A tyrosine in a loop between two helices marks the site examined here on 13822_t:CDS:1, a protein from Gigasporaceae. The binder is a nanobody. All structures and binding changes are computed from predicted interfaces rather than measured.

Target sequence: MEHLCEDMFFAALKDYQCEKYEASFEKFKKAAYKYIANSKYKDYAKYYLALHYKLGKPIKNDKKAYELFNEVTRAQSDSKYKDYAKYHLALHYKDIKNYKNAYDLFNQVAKSNSRYNDDAKYMLAKCYESGRGVGKDYKRAFDIYLDLLGGKSHYENSDKKYYNKELEDDVKFKLANCYSNGQGVAKDDNKAYQLYLDLSKSKKY

Starting nanobody: EVQLVESGGGLVQTGDSLRLSCAASGSDSRFVFMAWFRQAPGKQRELVARVKRNGDLNYADFAKVRFTISRDTAKQTVYLQMSSLRPEDTAVYYCAVRDLSGEYWGQGTQVTVSS

Backbone model:
């Protein structure tokens, strides 16, 4: 019984990773709802089903995505997908301007060892920078941006399975602005210039 | 340019203590972190302990109980107090620091723990 749900989940995940989104979506629905026996893979499948609804691949439904992410965070099984779901819930709260709940969830994810740890820290820094959900604090924002850029050695890259160059460039841009404007750190045009120069090699900047 | 000078390694017996020291010079940059790594023969270099700019500490599981990292910011020096040393702690220990410009490494100091 649990073995059948597990097999369906991994079959769905394989289709998802191959971008076969319609097949993946139907299989995640089966893994989440078809089998009677309680299985941790039901909650795992609900996470990916929520992603399908959020991304609109194949069908966008923000309400169902939100409801499924909520179910995942309340699951009895202890899994990495709880923190993943919290991150997406935080983004939802930010989008509807419920900044306090967004901040609280970003803070929880930032303290976890989730794949979204760095993304959540970035969002926290933006909360402090703008005073959304928490009192404005340029120093706290600067310290988080600095940690995101250089808080680990390149010899620790095996622990960064989900490295994100775009996030790194976004953080560099934020740090450059901090130095340029003296926000959270003493103004330093030379450091700002060096960071902007590094960004000239980026596709986005 | 940042230069790192490590000291305190040597040959010791099981159960002994050692204190490693690493002084950084040549740059006035405030470091994002200062850390100790080690590399045993035939193994990959691994983190032992790190102290971040905000004071946060990170330890590898094998080091959490027996090793203590500390920093003297005024001297730009990082220390690793190693206690209850075991033969499996035998390795070259490397000091590492990072700033926004790059990551800098010492030459390493040998620690050998005999039975």
């Amino acid at each position: 019984m649990e073995h059948l749900c597990e097999d369906m989940f991994f079959a769905a995940l394989k289709d998802y990773q191959c971008e076969k989104y319609e097949a993946s979506f139907e299989k995640f629905k089966k893994a989440a709802y078809k089998y009677i026996a309680n299985s941790k893979y039901k909650d795992y499948a609900k996470y990916y089903l929520a992603l399908h609804y959020k991304l609109g691949k194949p069908i966008k439904n923000d309400k169902k995505a939100y409801e499924l992410f909520n179910e995942v965070t309340r699951a009895q099984s202890d899994s990495k997908y709880k923190d993943y779901a919290k991150y997406h819930l935080a983004l939802h709260y930010k989008d509807i301007k419920n900044y306090k709940n967004a901040y609280d969830l970003f803070n929880q994810v930032a303290k976890s060892n989730s794949r979204y740890n760095d993304d959540a820290k970035y969002m926290l820094a933006k909360c402090y920078e703008s005073g959304r959900g928490v009192g404005k604090d340029y120093k706290r924002a600067f310290d988080i941006y600095l940690d995101l850029l250089g808080g680990k050695s390149h010899y620790e890259n095996s622990d960064k399975k989900y490295y994100n160059k775009e996030l790194e460039d976004d953080v560099k841009f934020k740090l450059a602005n901090c130095y340029s404007n003296g926000q959270g750190v003493a103004k330093d045009d030379n450091k700002a210039y060096q960071l902007y120069l590094d960004l000239s090699k980026s596709k986005k900047y | 340019e940042v230069q790192l000078v490590e000291s305190g390694g040597g040959l010791v017996q099981t159960g002994d203590s050692l204190r490693l020291s690493c002084a950084a010079s040549g740059s006035d940059s405030r470091f994002v972190f200062m850390a100790w790594f080690r590399q045993a023969p035939g193994k990959q270099r691994e983190l032992v302990a790190r102290v971040k700019r905000n004071g946060d500490l990170n330890y590898a599981d094998f080091a959490k109980v027996r090793f203590t990292i500390s920093r003297d910011t005024a001297k730009q020096t990082v220390y690793l107090q190693m206690s209850s040393l075991r033969p499996e702690d035998t390795a070259v220990y490397y000091c590492a620091v990072r700033d926004l410009s790059g990551e800098y490494w010492g030459q390493g100091t040998q620690v050998t723990v005999s039975s």

Numbering is sequential along each chain, not by an antibody scheme, and every residue numbered above 115 belongs to the target. Each step edits the template, the best design up to that point.

## Step 1: positions 33 and 103

According to the structural model, p.Phe33Ala + p.Glu103Ser decreases binding to the target. The edits remove an aromatic ring from CDR1 and a negative charge from CDR3. Neither design is placed reliably on the target, so contacts cannot explain the difference.

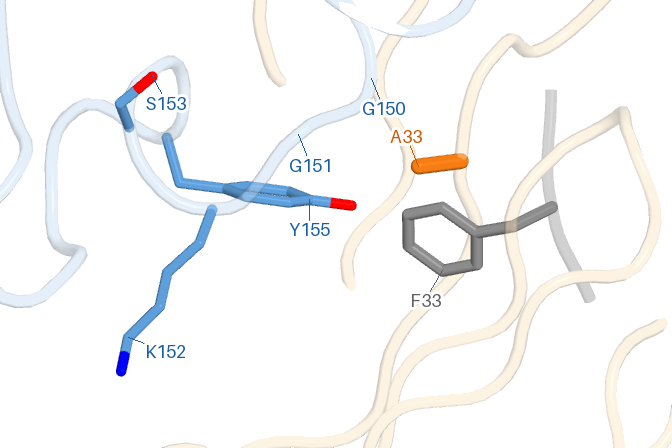
The p.Phe33Ala edit near target Gly150 and Tyr155, with the old side chain gray, the new one orange and target residues blue. These views use one predicted model apiece and draw its polar contacts as dashes; the description keeps to bonds found in a majority of the models.

## Step 2: positions 33 and 101

The p.Phe33Ala + p.Ser101Thr variant is predicted to bind far better and becomes the template. A well-defined pose emerges. Ala33 rests against target Gly150, where a small side chain plausibly allows close approach. In CDR3, Thr101 meets Gln194, Leu195 and Asp198 and forms a backbone hydrogen bond to Lys172. Step 1 also contains Ala33, so alanine does not guarantee a gain.

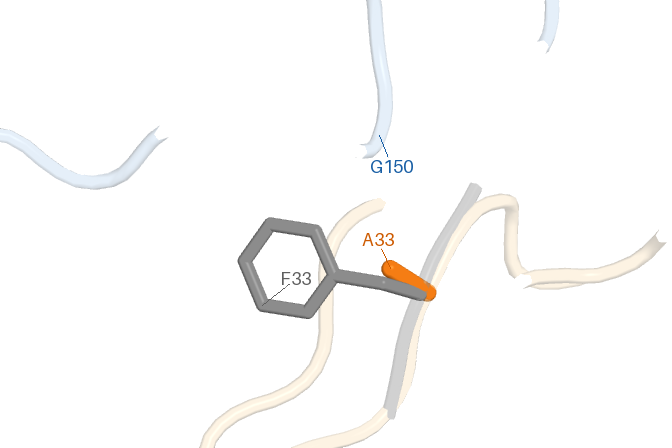
The p.Phe33Ala edit beside target Gly150, with the old binder laid onto the new pose.

## Step 3: positions 32 and 98

p.Val32Asn + p.Arg98Asn is likely a major setback, and the pose becomes uncertain. In the template, CDR1 Val32 touches target Leu146 and Leu149. CDR3 Arg98 forms a salt bridge with Glu168 and a hydrogen bond to the Leu149 backbone. Asparagine seems too polar for the first role and lacks the reach and charge for the second.

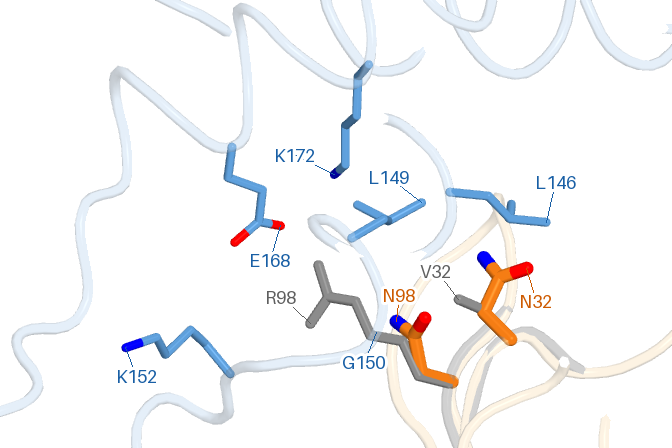
The p.Arg98Asn and p.Val32Asn edits, laid onto the earlier pose near target Leu146, Leu149 and Glu168.

## Step 4: positions 50 and 53

In the model, p.Arg50His + p.Arg53Thr sharply decreases binding and leaves no reliable placement. Both edits shorten CDR2 side chains. Template Arg50 pairs with target Glu156 and hydrogen-bonds to the Gly151 backbone, while Arg53 lies against Leu146. Histidine, mostly uncharged, is probably a poor partner for the glutamate.

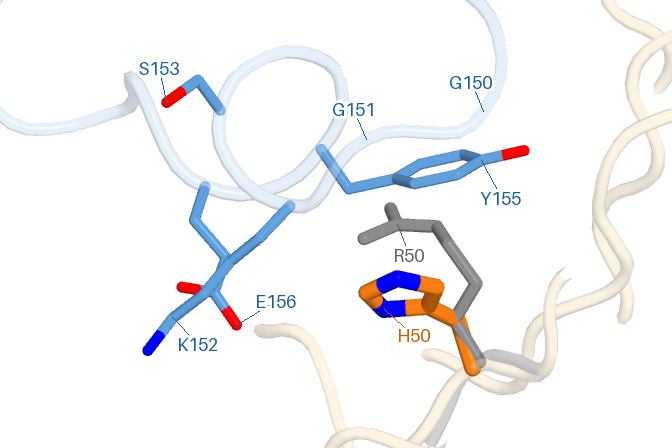
The p.Arg50His edit near target Gly151 and Glu156.

## Step 5: positions 50 and 98

According to the prediction, the p.Arg50Tyr + p.Arg98Tyr variant binds far worse than the template and has no settled pose. Tyrosine can donate a hydrogen bond but cannot replace the salt bridges to target Glu156 and Glu168, which suggests that at least one of these charges matters.

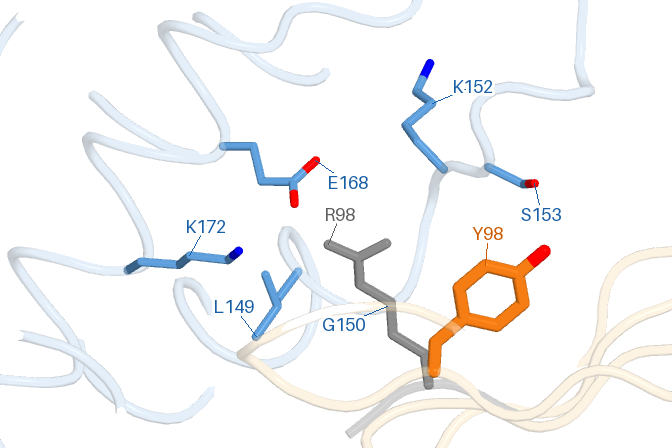
The p.Arg98Tyr edit, laid onto the earlier pose near target Leu149 and Glu168.

## Step 6: positions 33 and 103

p.Ala33Gly + p.Glu103Asp is likely a large step backward, with the binding mode unresolved. Glycine removes the methyl group that meets target Gly150 and may loosen CDR1. Aspartate shortens the side chain that hydrogen-bonds to Ser153. This pairing cannot separate their effects.

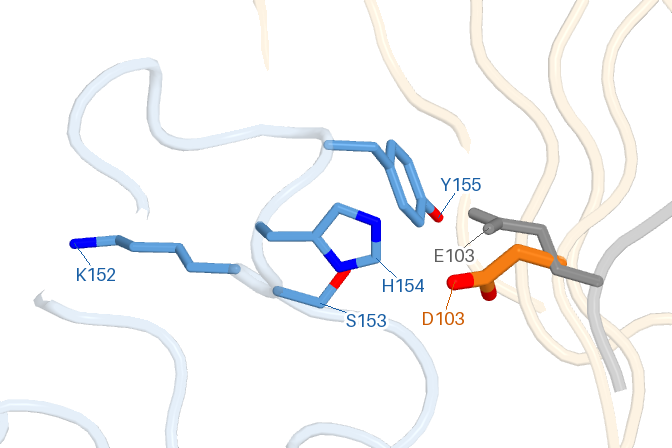
The p.Glu103Asp edit near target Ser153 and Tyr155.

## Step 7: positions 52 and 100

The model predicts that p.Lys52Met + p.Leu100Arg greatly weakens binding, and it cannot place the variant securely. Template Lys52, in CDR2, makes a salt bridge with target Asp147 that methionine cannot form. Leu100, in CDR3, nestles against Tyr179, Lys191 and Leu195. Arginine would bring positive charge to this largely nonpolar patch, next to a lysine.

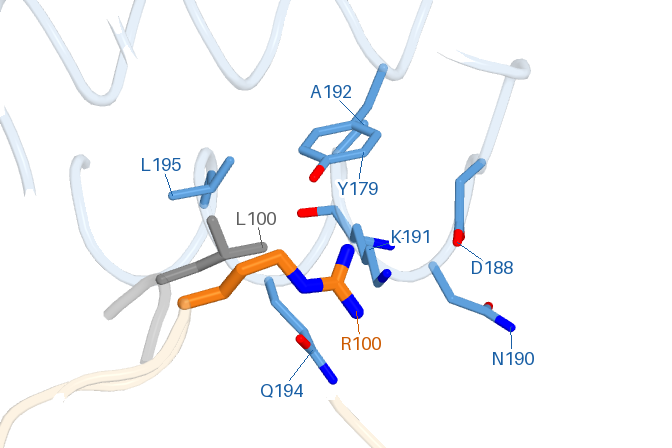
The p.Leu100Arg edit, laid onto the earlier pose near target Tyr179, Lys191 and Leu195.

## Step 8: positions 32, 56, 98 and 100

The p.Val32His + p.Asp56Gly + p.Arg98His + p.Leu100Val variant is expected to bind far worse, and its pose is indeterminate. Removing CDR2 Asp56 could ease repulsion from target Asp147. However, the other edits put a polar ring against the target leucines, give up the charge facing Glu168 and shorten the reach toward Leu195. Any of them could contribute.

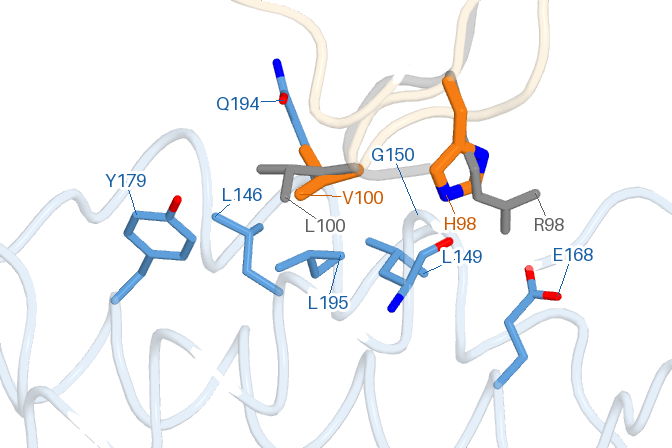
The p.Leu100Val and p.Arg98His edits, laid onto the earlier pose near target Glu168, Tyr179 and Leu195.

## Step 9: positions 32 and 99

p.Val32Leu + p.Asp99Ser is likely a wash, so the template stays. Leu32 keeps the contacts with target Leu146 and Leu149 and also reaches Gly150, while Arg50 loses its hydrogen bond to Gly151. In CDR3, Asp99 only grazes Leu149 and Ser99 makes no lasting contact. Position 32 appears to tolerate a larger aliphatic group.

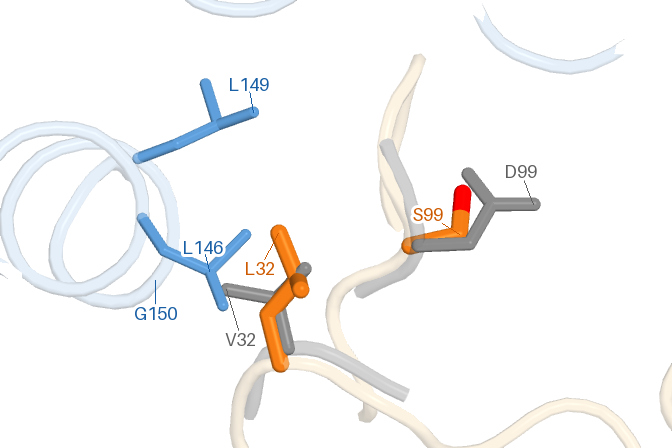
The p.Val32Leu and p.Asp99Ser edits near target Leu146, Leu149 and Gly150.

## Step 10: positions 53 and 54

According to the structural model, p.Arg53Tyr + p.Asn54Ser increases binding, and both edits are carried forward. Tyr53 meets target Leu146 as arginine did, and Ser54, like asparagine, only brushes Asp147. An aromatic ring may suit leucine better than a charged chain does, but the unchanged partners leave the gain unexplained.

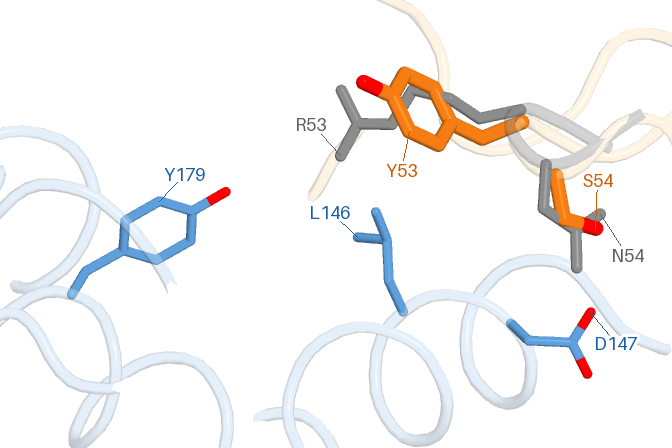
The p.Arg53Tyr and p.Asn54Ser edits near target Leu146 and Asp147.

## Step 11: positions 32 and 56

The p.Val32Ile + p.Asp56Thr variant is predicted to bind much like the template, which is kept. Ile32 touches target Leu149 as well as Leu146 and Gly150, and Thr56 removes the like charge near Asp147. Ser54 gains a hydrogen bond to that aspartate while Lys52 loses its salt bridge, so the changes may cancel.

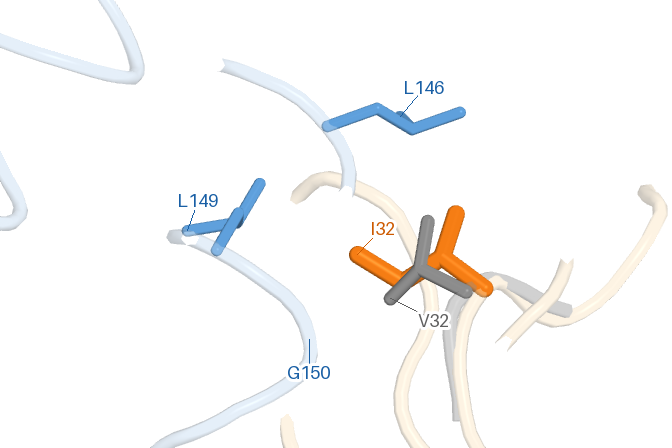
The p.Val32Ile edit beside target Leu146, Leu149 and Gly150.

## Step 12: positions 33 and 100

p.Ala33Phe + p.Leu100Pro is likely a setback. Phe33 does not keep alanine's contact with target Gly150. Pro100 retains Tyr179 and Leu195 but trades Lys191 for Leu146, Leu149 and Leu175. Nanobody Arg30 also approaches the like-charged Lys139. The interface seems to shift, and proline's wider contacts do not deliver a net gain.

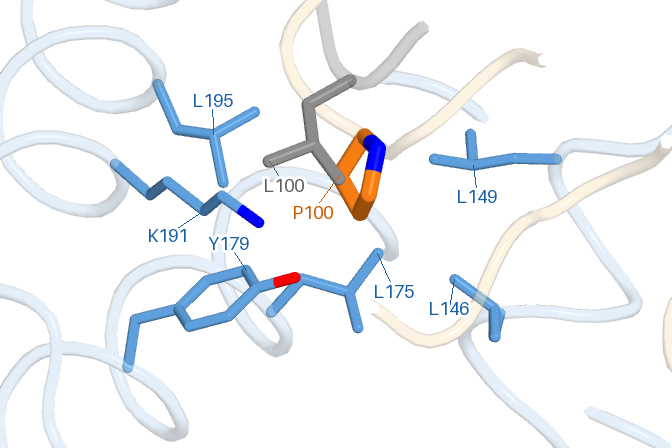
The p.Leu100Pro edit among target Leu149, Leu175, Tyr179 and Leu195.

## Step 13: positions 30 and 98

In the model, p.Arg30Val + p.Arg98Lys increases binding, giving a new template. In CDR1, Val30 leans against target Lys191, whereas arginine had no stable partner. Lys98 preserves the Glu168 salt bridge and the hydrogen bond to the Leu149 backbone, without arginine's closeness to Lys172. Added packing and reduced repulsion may both help.

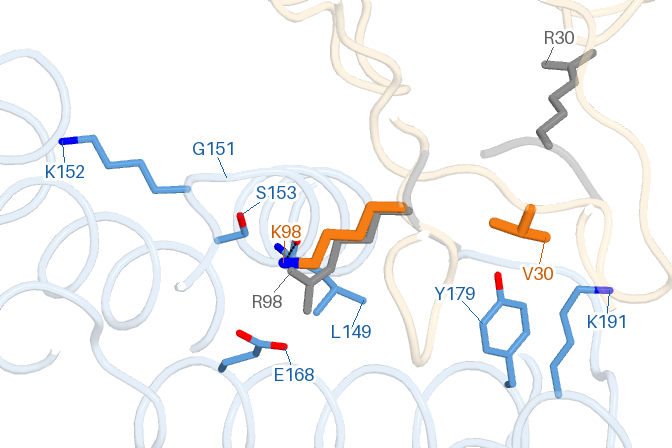
The p.Arg98Lys and p.Arg30Val edits near target Leu149, Glu168 and Lys191.

## Step 14: positions 52 and 98

According to the prediction, the p.Lys52Asn + p.Lys98Phe variant binds worse than the template. Asn52 still touches target Asp147 but loses lysine's salt bridge and hydrogen bond there. Phe98 settles against Ser153 and His154, abandoning Glu168 and Leu149, and Glu103 loses its bond to Ser153. Ring packing apparently does not make up for these polar interactions.

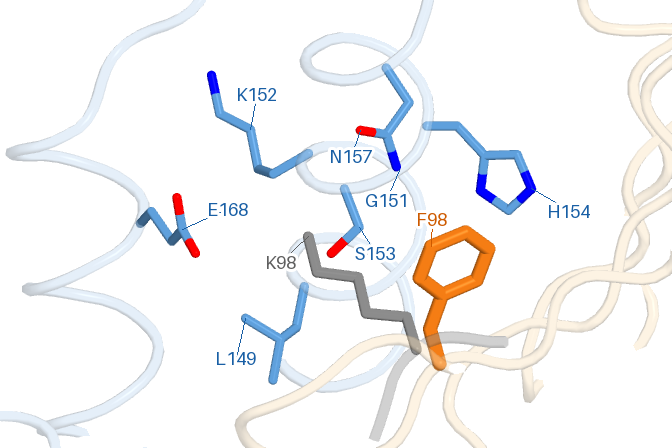
The p.Lys98Phe edit near target Ser153, His154 and Glu168.

## Step 15: positions 28 and 100

p.Asp28Glu + p.Leu100Ala is likely a severe setback. In CDR1, Asp28's hydrogen bond to target Gln194 gives way to a backbone bond between Glu28 and Lys191. Ala100 only skims the surface near leucine's former place, probably leaving it underfilled. The Lys98 salt bridge and Val30's contact with Lys191 also disappear.

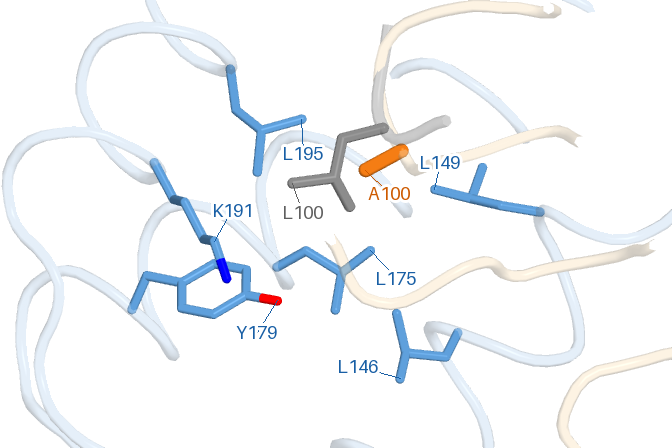
The p.Leu100Ala edit near target Tyr179, Lys191 and Leu195.

## Step 16: positions 28, 32, 53 and 100

The model predicts that p.Asp28Glu + p.Val32Ile + p.Tyr53Trp + p.Leu100Val strongly decreases binding. Ile32 adds target Leu146 and Trp53 adds Asp143, but Glu28 finds no steady partner and Val100 exchanges Lys191 and Leu195 for Leu149. The Lys98 salt bridge is again lost. Like step 15, this variant combines Glu28 with a smaller residue at 100, so either could be responsible.

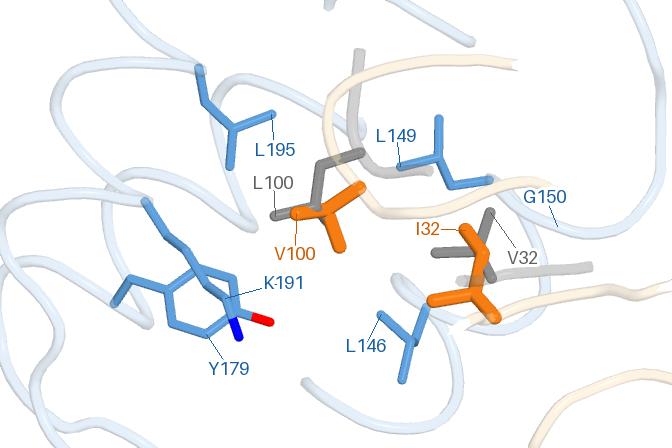
The p.Leu100Val and p.Val32Ile edits near target Leu149, Tyr179 and Leu195.

## Step 17: positions 56, 58, 99 and 103

The p.Asp56Ser + p.Asn58Asp + p.Asp99Thr + p.Glu103Asp variant is predicted to bind better and becomes the template. Ser56 removes the like charge near target Asp147, to which Ser54 gains a backbone hydrogen bond as Lys52 loses its salt bridge. Asp103 hydrogen-bonds to Tyr155 instead of Ser153, which now bonds to Lys98. Positions 58 and 99 make little or no contact before or after. No edit can be credited alone, but Asp103 is tolerated here, which points toward Gly33 as the problem in step 6.

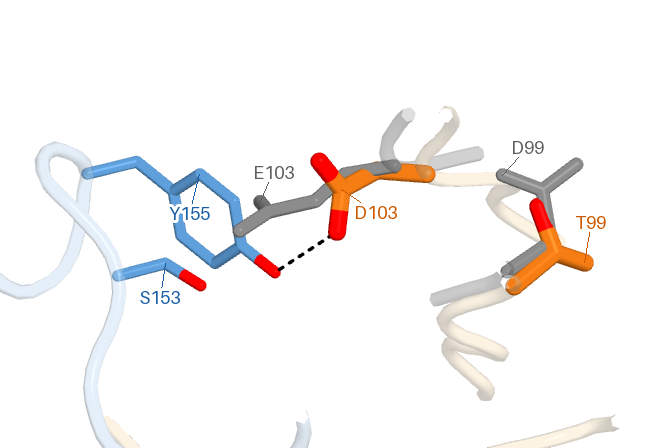
The p.Glu103Asp and p.Asp99Thr edits, with target Ser153 and Tyr155.

## The resulting design

The best design overall comes from step 17 and also carries the edits of steps 2, 10 and 13. It has a confidently modelled interface and is predicted to bind far better than the starting nanobody.

Final nanobody: EVQLVESGGGLVQTGDSLRLSCAASGSDSVFVAMAWFRQAPGKQRELVARVKYSGSLDYADFAKVRFTISRDTAKQTVYLQMSSLRPEDTAVYYCAVKTLTGDYWGQGTQVTVSS

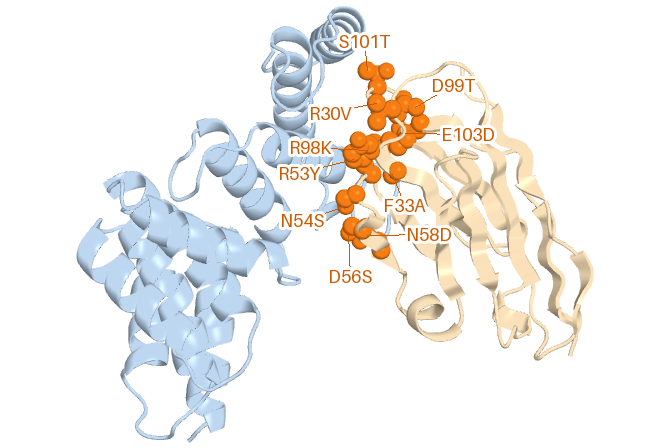
The final complex, with the target pale blue, the binder pale orange and side chains that differ from the start as orange spheres.

## What the predictions favor

Although no edit is tested alone, the predictions consistently favor positive charge at nanobody positions 50 and 98, facing target Glu156 and Glu168. Arginine serves at 50, and lysine or arginine at 98. They also favor leucine at 100, against Tyr179, Lys191 and Leu195, flanked by Val30 and Thr101.

Around target Leu146, Leu149 and Gly150, the preferred residues are an aliphatic one at 32, alanine at 33 and tyrosine at 53. Asp147 is met by Lys52 and Ser54, although a salt bridge there appears dispensable. The loop tyrosine, Tyr155, is held by nanobody Asp103 and framework residues Phe37 and Trp105.

The predictions argue against neutral residues at 50, 52 or 98, polar residues at 32, glycine at 33, glutamate at 28, and smaller or charged replacements for Leu100.